Mutations in a nanobody directed at a Vibrionaceae thioredoxin-like protein

A loop methionine, surrounded by framework and CDR residues of the starting nanobody, marks the modelled site on the target, a thioredoxin-like fold domain-containing protein from Vibrionaceae. All structures and effects reported here are computed predictions, not measurements.

Target sequence: MNKKISLLCVGLACLGALIGADQYNRYQTRIEAGKPFIPIEGKHYQVISKSEEVNALLTKLGVKEGETFEIMSYTCPACKSMEPMLDFFEAKGVPIQKFQIGMDTLPLAEAEYFVKEKSASNLNAFRKEMFIKMLSSAPAHEKITFAKQIPLEYGLSLDDLAAFDVKATTYKQLTLALADKLQVTHTPTIYVAGQYELIQKNHDSFEQFSKTFEHALNLGKPASVPEAEQK

Starting nanobody: EVQLVESGGGLVQPGGSLRLSCAASGRTYSSISSGWFRQAPGKGRELVASILWSGGSTYYPDSVEGRFTISRDNAKRMVYLQMNSLRAEDTAVYYCAAEVRDPDDGEKFYWGQGTQVTVSS

Structure prediction before any mutation:
Amino acid sequence: MNKKISLLCVGLACLGALIGADQYNRYQTRIEAGKPFIPIEGKHYQVISKSEEVNALLTKLGVKEGETFEIMSYTCPACKSMEPMLDFFEAKGVPIQKFQIGMDTLPLAEAEYFVKEKSASNLNAFRKEMFIKMLSSAPAHEKITFAKQIPLEYGLSLDDLAAFDVKATTYKQLTLALADKLQVTHTPTIYVAGQYELIQKNHDSFEQFSKTFEHALNLGKPASVPEAEQK
Amino acid sequence: EVQLVESGGGLVQPGGSLRLSCAASGRTYSSISSGWFRQAPGKGRELVASILWSGGSTYYPDSVEGRFTISRDNAKRMVYLQMNSLRAEDTAVYYCAAEVRDPDDGEKFYWGQGTQVTVSS
Repeated sequence: MNKKISLLCVGLACLGALIGADQYNRYQTRIEAGKPFIPIEGKHYQVISKSEEVNALLTKLGVKEGETFEIMSYTCPACKSMEPMLDFFEAKGVPIQKFQIGMDTLPLAEAEYFVKEKSASNLNAFRKEMFIKMLSSAPAHEKITFAKQIPLEYGLSLDDLAAFDVKATTYKQLTLALADKLQVTHTPTIYVAGQYELIQKNHDSFEQFSKTFEHALNLGKPASVPEAEQK
Repeated sequence: EVQLVESGGGLVQPGGSLRLSCAASGRTYSSISSGWFRQAPGKGRELVASILWSGGSTYYPDSVEGRFTISRDNAKRMVYLQMNSLRAEDTAVYYCAAEVRDPDDGEKFYWGQGTQVTVSS
């Protein structure tokens, strides 16, 4: 008696469960296809743990509280490809600090900071030329020479470069320390609003990645004062 | 993935020599830059030698130039650091590093776990 009822219920229950699971999956697929992209913490970005040491390194590197920064390299093709998106957000008033981490020559890092301080209107042109020369097919020894020559086109003398070699060493050490404490494993790595690391590989398109960047900017804005506190 | 394992560290007297080795295992890339970094107690990690891409150009900061030599054996997947005329200020943990161009993920950076070098009488 119980076996007949149990066998019939098992058969009907299994068939109904398969049909219901299929309908549920089709419904979920239609919902997902109609939704705007919403970045997910832990997948598209993550919150970094900012120890006192990380904060001290950022301060020494001139990163203001809540400022966006990028760990990059001029020898990195993906870093060059990132530039149009970063230029777009900079044109919208989002300052972005850039720190080079790579096995390149020391004058490159100091030259970028020096051009920023002394000839800010030329910084974008300087960066574009650096990417062109460092990503060219030129032999590695010529690229080392380019890294010393390009800053001279932006008003730096050989004496300026020699005087800043110690400073370049210091900034490189600070950048490496920062990258170590943030556990940077690749370039480019972008830290929006100083605390949201973007996870580029988990995006389906550059458009999604740009939306994650903007989402993280909004998370980092201090304007989110609870209504109760305002009253 | 790439794994880097250093060896050859130890205790040495001032003026002595050591040769560090770095063995790479895992995925092979066609475009690799390799380097040695060091971190002394209470100081930041600093580059002491690099060898760039297939061209083999090398770089050394002034503090070690003429005393340290980086070399690479691509067939054995080995990178070496020959350290001569060692001084007390060379005491540090030495890390091997590799920078690779991944066609899918951009530039990747790998570190070894480090090997201790102590220069002391």

Numbering runs sequentially along each chain and follows no antibody scheme. Every mutation is in the binder, and each variant is built on the incumbent, the best design so far.

(1) In CDR3, p.Arg101Tyr replaces an arginine that hydrogen-bonds to the target's Thr75 backbone and rests against its Pro77. The predicted verdict is an impaired binder. The variant cannot be placed reliably on the target, perhaps because a rigid ring fits poorly where a flexible chain lay.

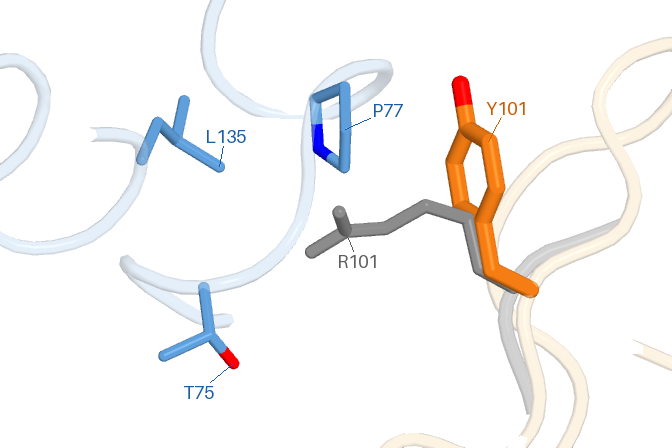
p.Arg101Tyr overlaid on the incumbent's pose, with the old side chain gray, the new one orange, and target Thr75, Pro77 and Leu135 blue. Throughout, dashed lines are the polar contacts of just the one model drawn; the description keeps to bonds found in a majority of the models.

(2) This variant combines p.Gly35Asp in CDR1 with p.Leu52Val and p.Tyr59Phe in CDR2. The glycine grazes target Met103, the leucine contacts target Met103 and Ile144, and the tyrosine meets target Leu106. Against the incumbent, the variant loses on predicted affinity. No dependable complex emerges, and the three effects cannot be separated.

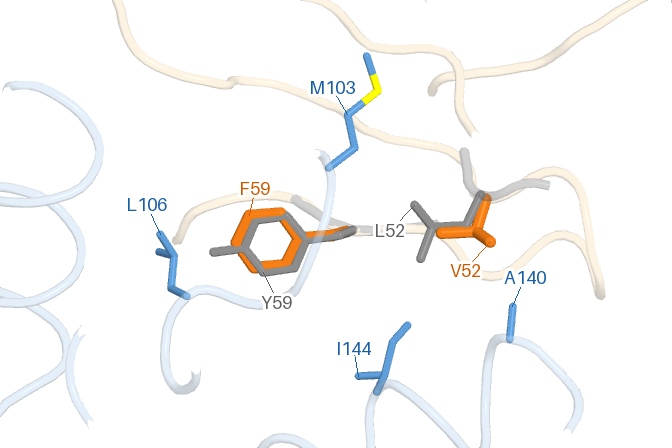
p.Leu52Val and p.Tyr59Phe overlaid on the incumbent's pose, with target Met103, Leu106 and Ile144.

(3) The CDR3 mutation p.Asp105Thr alters a residue with no consistent target contact. According to the prediction, the variant binds worse than the incumbent. Its placement is uncertain, and the contacts do not explain the loss.

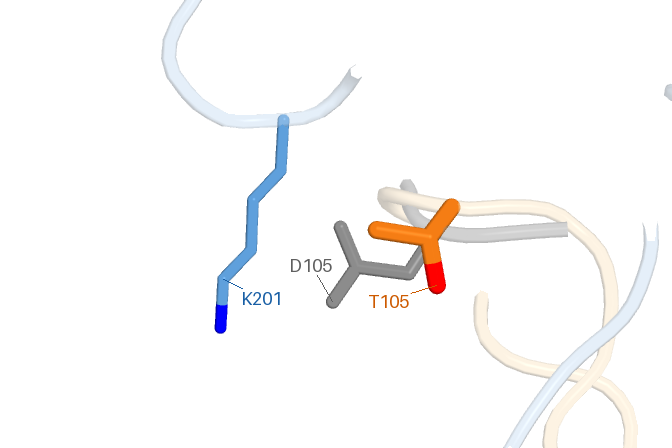
p.Asp105Thr overlaid on the incumbent's pose, with target Lys201.

(4) In CDR2, p.Trp53Tyr replaces a tryptophan that brushes target Thr75 and Lys143. The computed verdict is weaker binding. No clear binding mode is found. The larger ring may support the binder's own loops, since its target contacts are marginal.

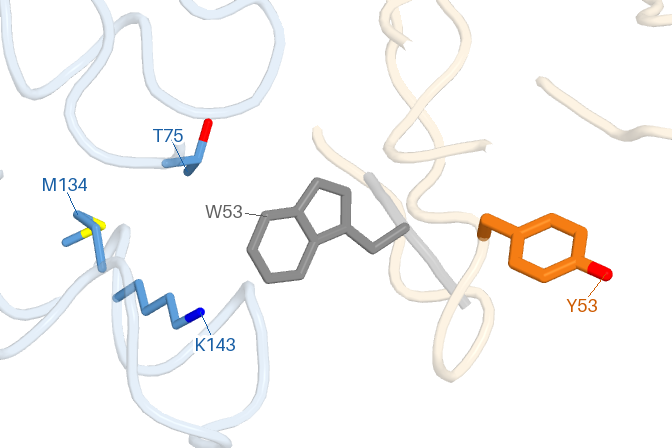
p.Trp53Tyr with target Thr75, Met134 and Lys143.

(5) Here p.Ser57Ile in CDR2 accompanies p.Glu99Thr and p.Phe109Trp in CDR3. The serine skims target Ala140, His141 and Ile144, the glutamate hydrogen-bonds to the target's Met103 backbone, and the phenylalanine pairs backbones with target Thr185. Against the incumbent, the variant roughly ties on predicted affinity and is not kept. The isoleucine lies against target Thr105, Ala140 and Ile144, and the tryptophan keeps the backbone bond while contacting target Ile101, Met103 and Thr185. Added packing may offset the glutamate's lost hydrogen bond.

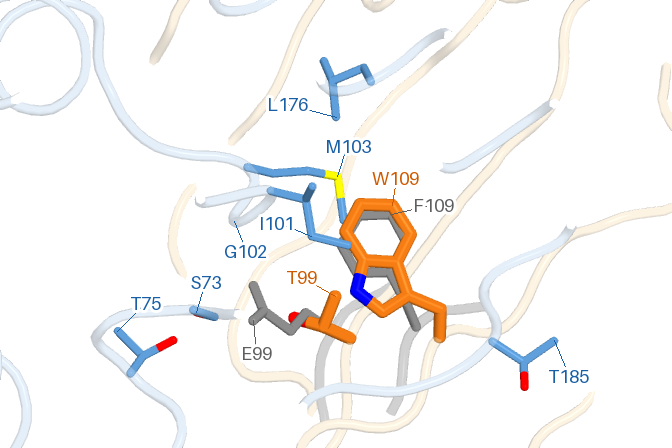
p.Phe109Trp and p.Glu99Thr with target Ile101, Met103 and Thr185.

(6) In CDR3, p.Glu107Asn replaces a glutamate that contacts target Cys76 and pairs backbones with target Thr187. According to the prediction, the variant binds far better, and it becomes the incumbent. The asparagine keeps both contacts and adds a hydrogen bond to target Thr75, while binder Ser50 gains one to the target's Met103 backbone. A short, neutral amide probably suits the space between these target loops better than a longer, charged chain.

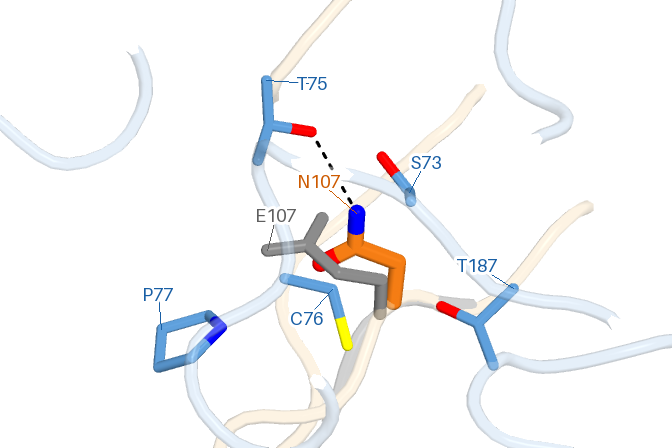
p.Glu107Asn with target Thr75, Cys76 and Thr187.

(7) This variant carries p.Ala97Phe, p.Arg101Met, p.Asp105Met and p.Phe109Gln, all in CDR3. On the target, the alanine contacts Met103, the arginine holds Thr75 and Pro77, and the aspartate now meets Pro77 and the Ala78 backbone. The phenylalanine covers target Ile101, Gly102 and Thr185 through Thr187. The predicted verdict is a severely impaired binder. There is no reliable pose. Crowding near the target methionine and lost aromatic packing are plausible causes, but neither is isolated.

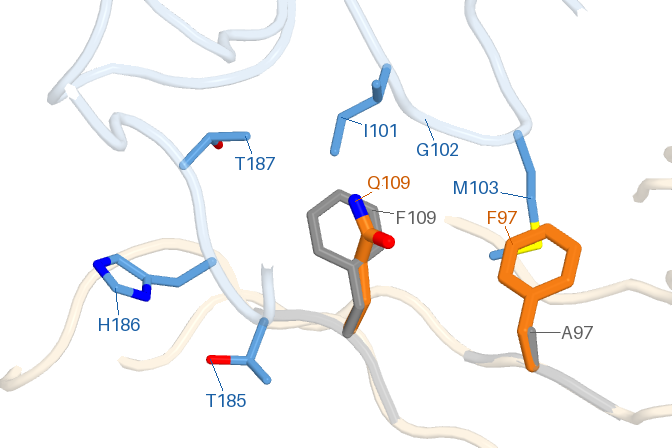
p.Phe109Gln and p.Ala97Phe overlaid on the incumbent's pose, with target Ile101, Met103 and Thr185.

(8) The CDR3 mutations p.Arg101Gly, p.Lys108Gly and p.Phe109Trp replace the same arginine and phenylalanine, plus a lysine that grazes target Thr185 and His186. Against the incumbent, the variant loses heavily on predicted affinity. Its contacts cannot be assigned. Two new glycines may loosen the loop, although no single mutation can be blamed.

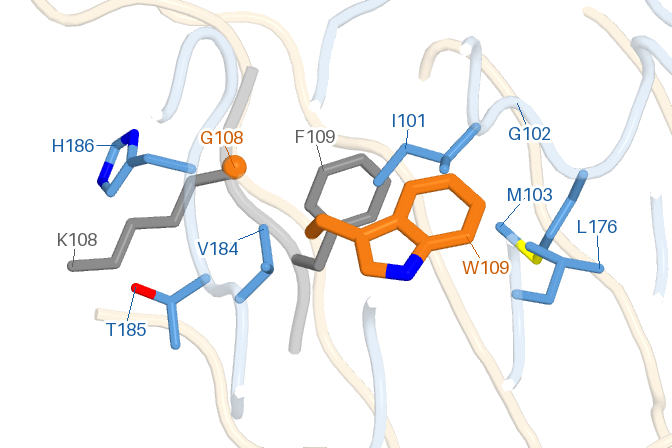
p.Phe109Trp and p.Lys108Gly with target Ile101, Thr185 and His186.

(9) In CDR1, p.Gly35Tyr replaces the glycine lying just within reach of target Met103. According to the prediction, the variant binds far worse than the incumbent. It finds no settled pose. As the aspartate-bearing variant 2 also fares poorly, glycine here probably leaves room for the methionine.

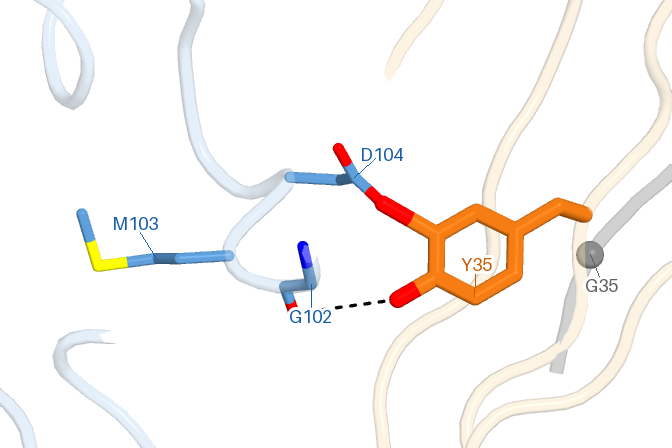
p.Gly35Tyr with target Gly102, Met103 and Asp104.

(10) The mutation p.Lys108Trp replaces the CDR3 lysine in light contact with target Thr185 and His186. The computed verdict is an impaired binder. The tryptophan sits more fully against both residues, so the contacts leave the decline unexplained.

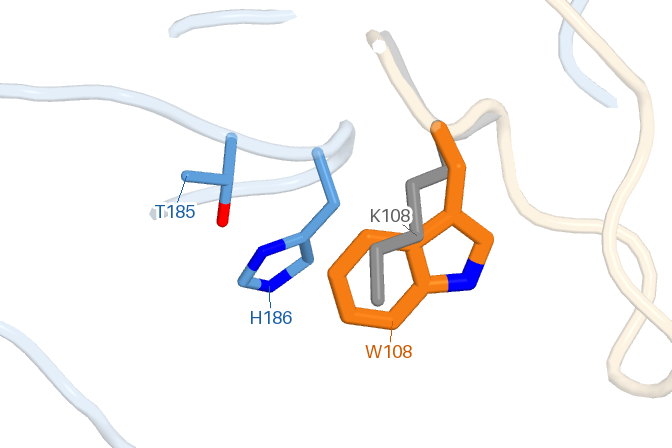
p.Lys108Trp with target Thr185 and His186.

(11) In CDR2, p.Gly55Asp changes a glycine with no lasting target contact. Against the incumbent, the variant wins on predicted affinity and is carried forward. The aspartate only brushes target Pro139 and Ala140, but contacts shift elsewhere. Binder Ser57 and Tyr59 gain packing with target Ala140 and Pro107, respectively, and binder Glu99 bonds to target Thr75. Losses include binder Arg45's salt bridge to target Asp180 and binder Ser50's recent hydrogen bond. The gain may reflect this resettling, or an acid's attraction to the start of the target helix at Ala140.

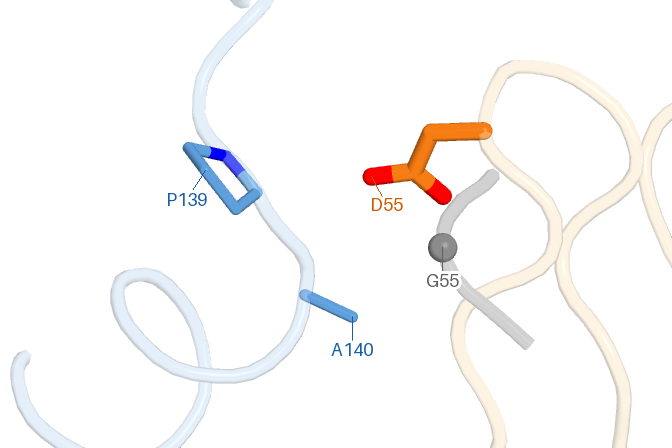
p.Gly55Asp with target Pro139 and Ala140.

(12) This variant combines p.Tyr59Leu, p.Glu99Thr and p.Phe109Leu. On the target, the tyrosine contacts Pro107 and Ile144, the glutamate bonds to Ser73 and Thr75, and the phenylalanine covers Ile101, Gly102 and Thr187. According to the prediction, the variant binds about as well as the incumbent, which stays. Binder Leu59 preserves the tyrosine's contacts, Leu109 retains target Ile101 and the Thr185 backbone bond, and Thr99 loses the glutamate's bonds. New contacts, including binder Leu47 with target Met103, may compensate.

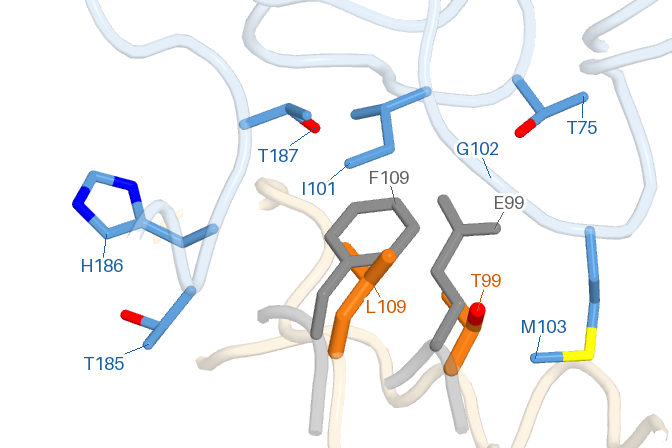
p.Phe109Leu and p.Glu99Thr with target Thr75, Ile101 and Thr185.

(13) On its own, p.Arg101Gly removes the side chain that engages the target's Thr75 backbone and Pro77. The predicted verdict is much weaker binding. The glycine makes no steady contact, and binder Asp105 leaves target His186. Lost contacts and a more flexible CDR3 may both contribute.

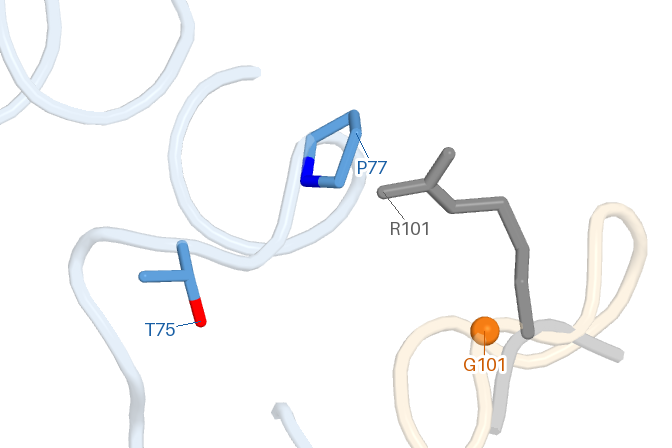
p.Arg101Gly with target Thr75 and Pro77.

(14) The mutations p.Ser33Glu, p.Ser57Thr and p.Lys108Trp span all three CDRs. The first serine skims target Met103, the second contacts target Ala140, and the lysine grazes target Thr185 and His186. Against the incumbent, the variant wins on computed affinity and takes its place. The glutamate lies against target Met103 and hydrogen-bonds to the backbone and side chain of target Thr105. The new threonine contacts target Thr105 and Ala140, and the tryptophan meets target His186. Because p.Lys108Trp alone is unfavorable in variant 10, the Thr105 contacts are the likelier source of the gain, although the background differs.

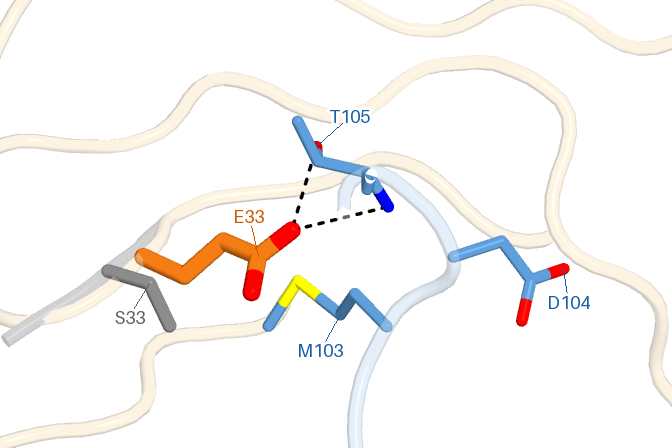
p.Ser33Glu with target Met103, Asp104 and Thr105.

(15) Here p.Ser30Ile, at a CDR1 position without steady contact, joins p.Arg101Glu, p.Asp105Gly and p.Gly106Phe in CDR3. On the target, the arginine engages Thr75 and Pro77, the aspartate meets Pro77 and Ala78, and the glycine brushes Cys76, Ala78 and Thr187. According to the prediction, the variant binds better than the incumbent and succeeds it. The phenylalanine spreads across target Ala78, His186, Pro188, Gln200 and Lys201. The glutamate keeps target Pro77 but not the Thr75 bond, while binder Glu99 and Asn107 gain bonds to that threonine. The new glycine preserves backbone pairing with target Ala78, and the isoleucine stays unengaged. Aromatic burial is a plausible but unisolated cause.

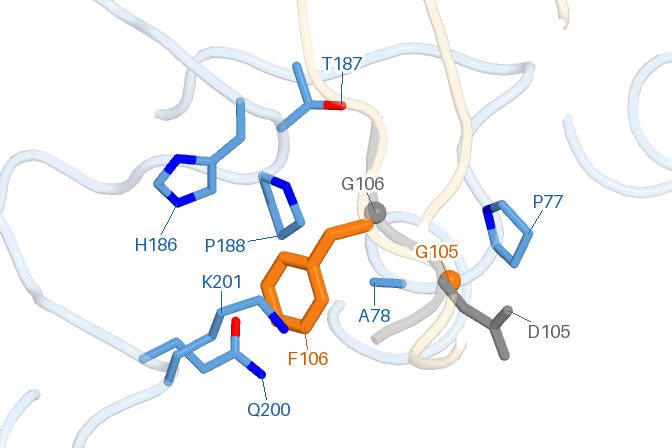
p.Gly106Phe and p.Asp105Gly with target Ala78, His186, Pro188, Gln200 and Lys201.

(16) In CDR3, p.Asp104Ser replaces an aspartate salt-bridged to target Lys201. The predicted verdict is an essentially equivalent binder, and the incumbent stays. The serine loses the bridge and merely grazes target Ala78. Binder Asp102 pairs with the same lysine in the incumbent, which may make this bridge dispensable.

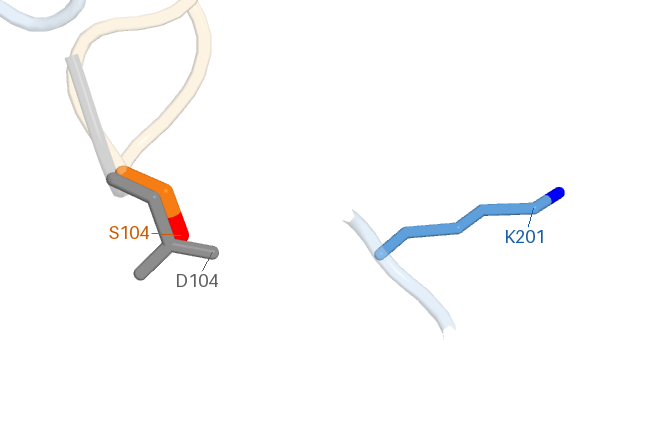
p.Asp104Ser with target Lys201.

(17) In CDR2, p.Asp55Glu lengthens an acid that now hydrogen-bonds to the target's Ala140 backbone. Against the incumbent, the variant about ties on predicted affinity and is not adopted. The glutamate keeps the bond and adds packing with target Pro139 and Ala140, suggesting that either acid serves.

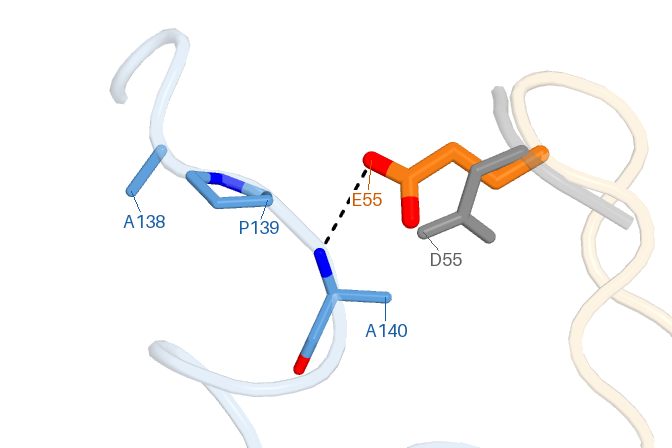
p.Asp55Glu with target Ala138, Pro139 and Ala140.

The best design overall is variant 15, which accumulates the mutations of variants 6, 11, 14 and 15. Its interface is confidently modelled, and it is predicted to bind far better than the starting nanobody.

Final nanobody: EVQLVESGGGLVQPGGSLRLSCAASGRTYISIESGWFRQAPGKGRELVASILWSDGTTYYPDSVEGRFTISRDNAKRMVYLQMNSLRAEDTAVYYCAAEVEDPDGFNWFYWGQGTQVTVSS

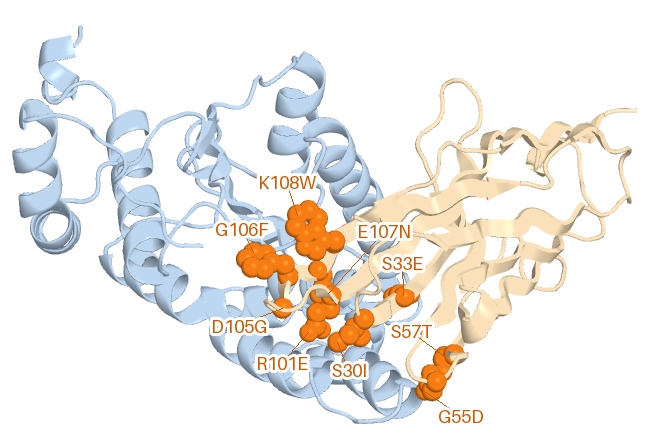
The final complex, with the target pale blue, the binder pale orange and side chains that differ from the start as orange spheres.

The predictions favor a CDR3 whose positions 105, 107 and 109 pair backbones with target Ala78, Thr187 and Thr185, respectively. The clearest side-chain preference is a short amide at binder 107, beside target Thr75 and Cys76. Combined mutations also support an aromatic ring at binder 106, a hydrophobic residue at 109, and a long, flexible chain of either charge at 101 against target Pro77.

Around target Met103, the models favor a cradle of binder Phe37, Leu47 and Ser50, with binder Glu33 and Thr57 reaching target Thr105 and an acid at binder 55 facing target Ala140. In the binder, they disfavor bulk at 35, glycine or tyrosine at 101 and, in the starting background, tyrosine at 53 or threonine at 105. Extra packing alone does not ensure better predicted binding.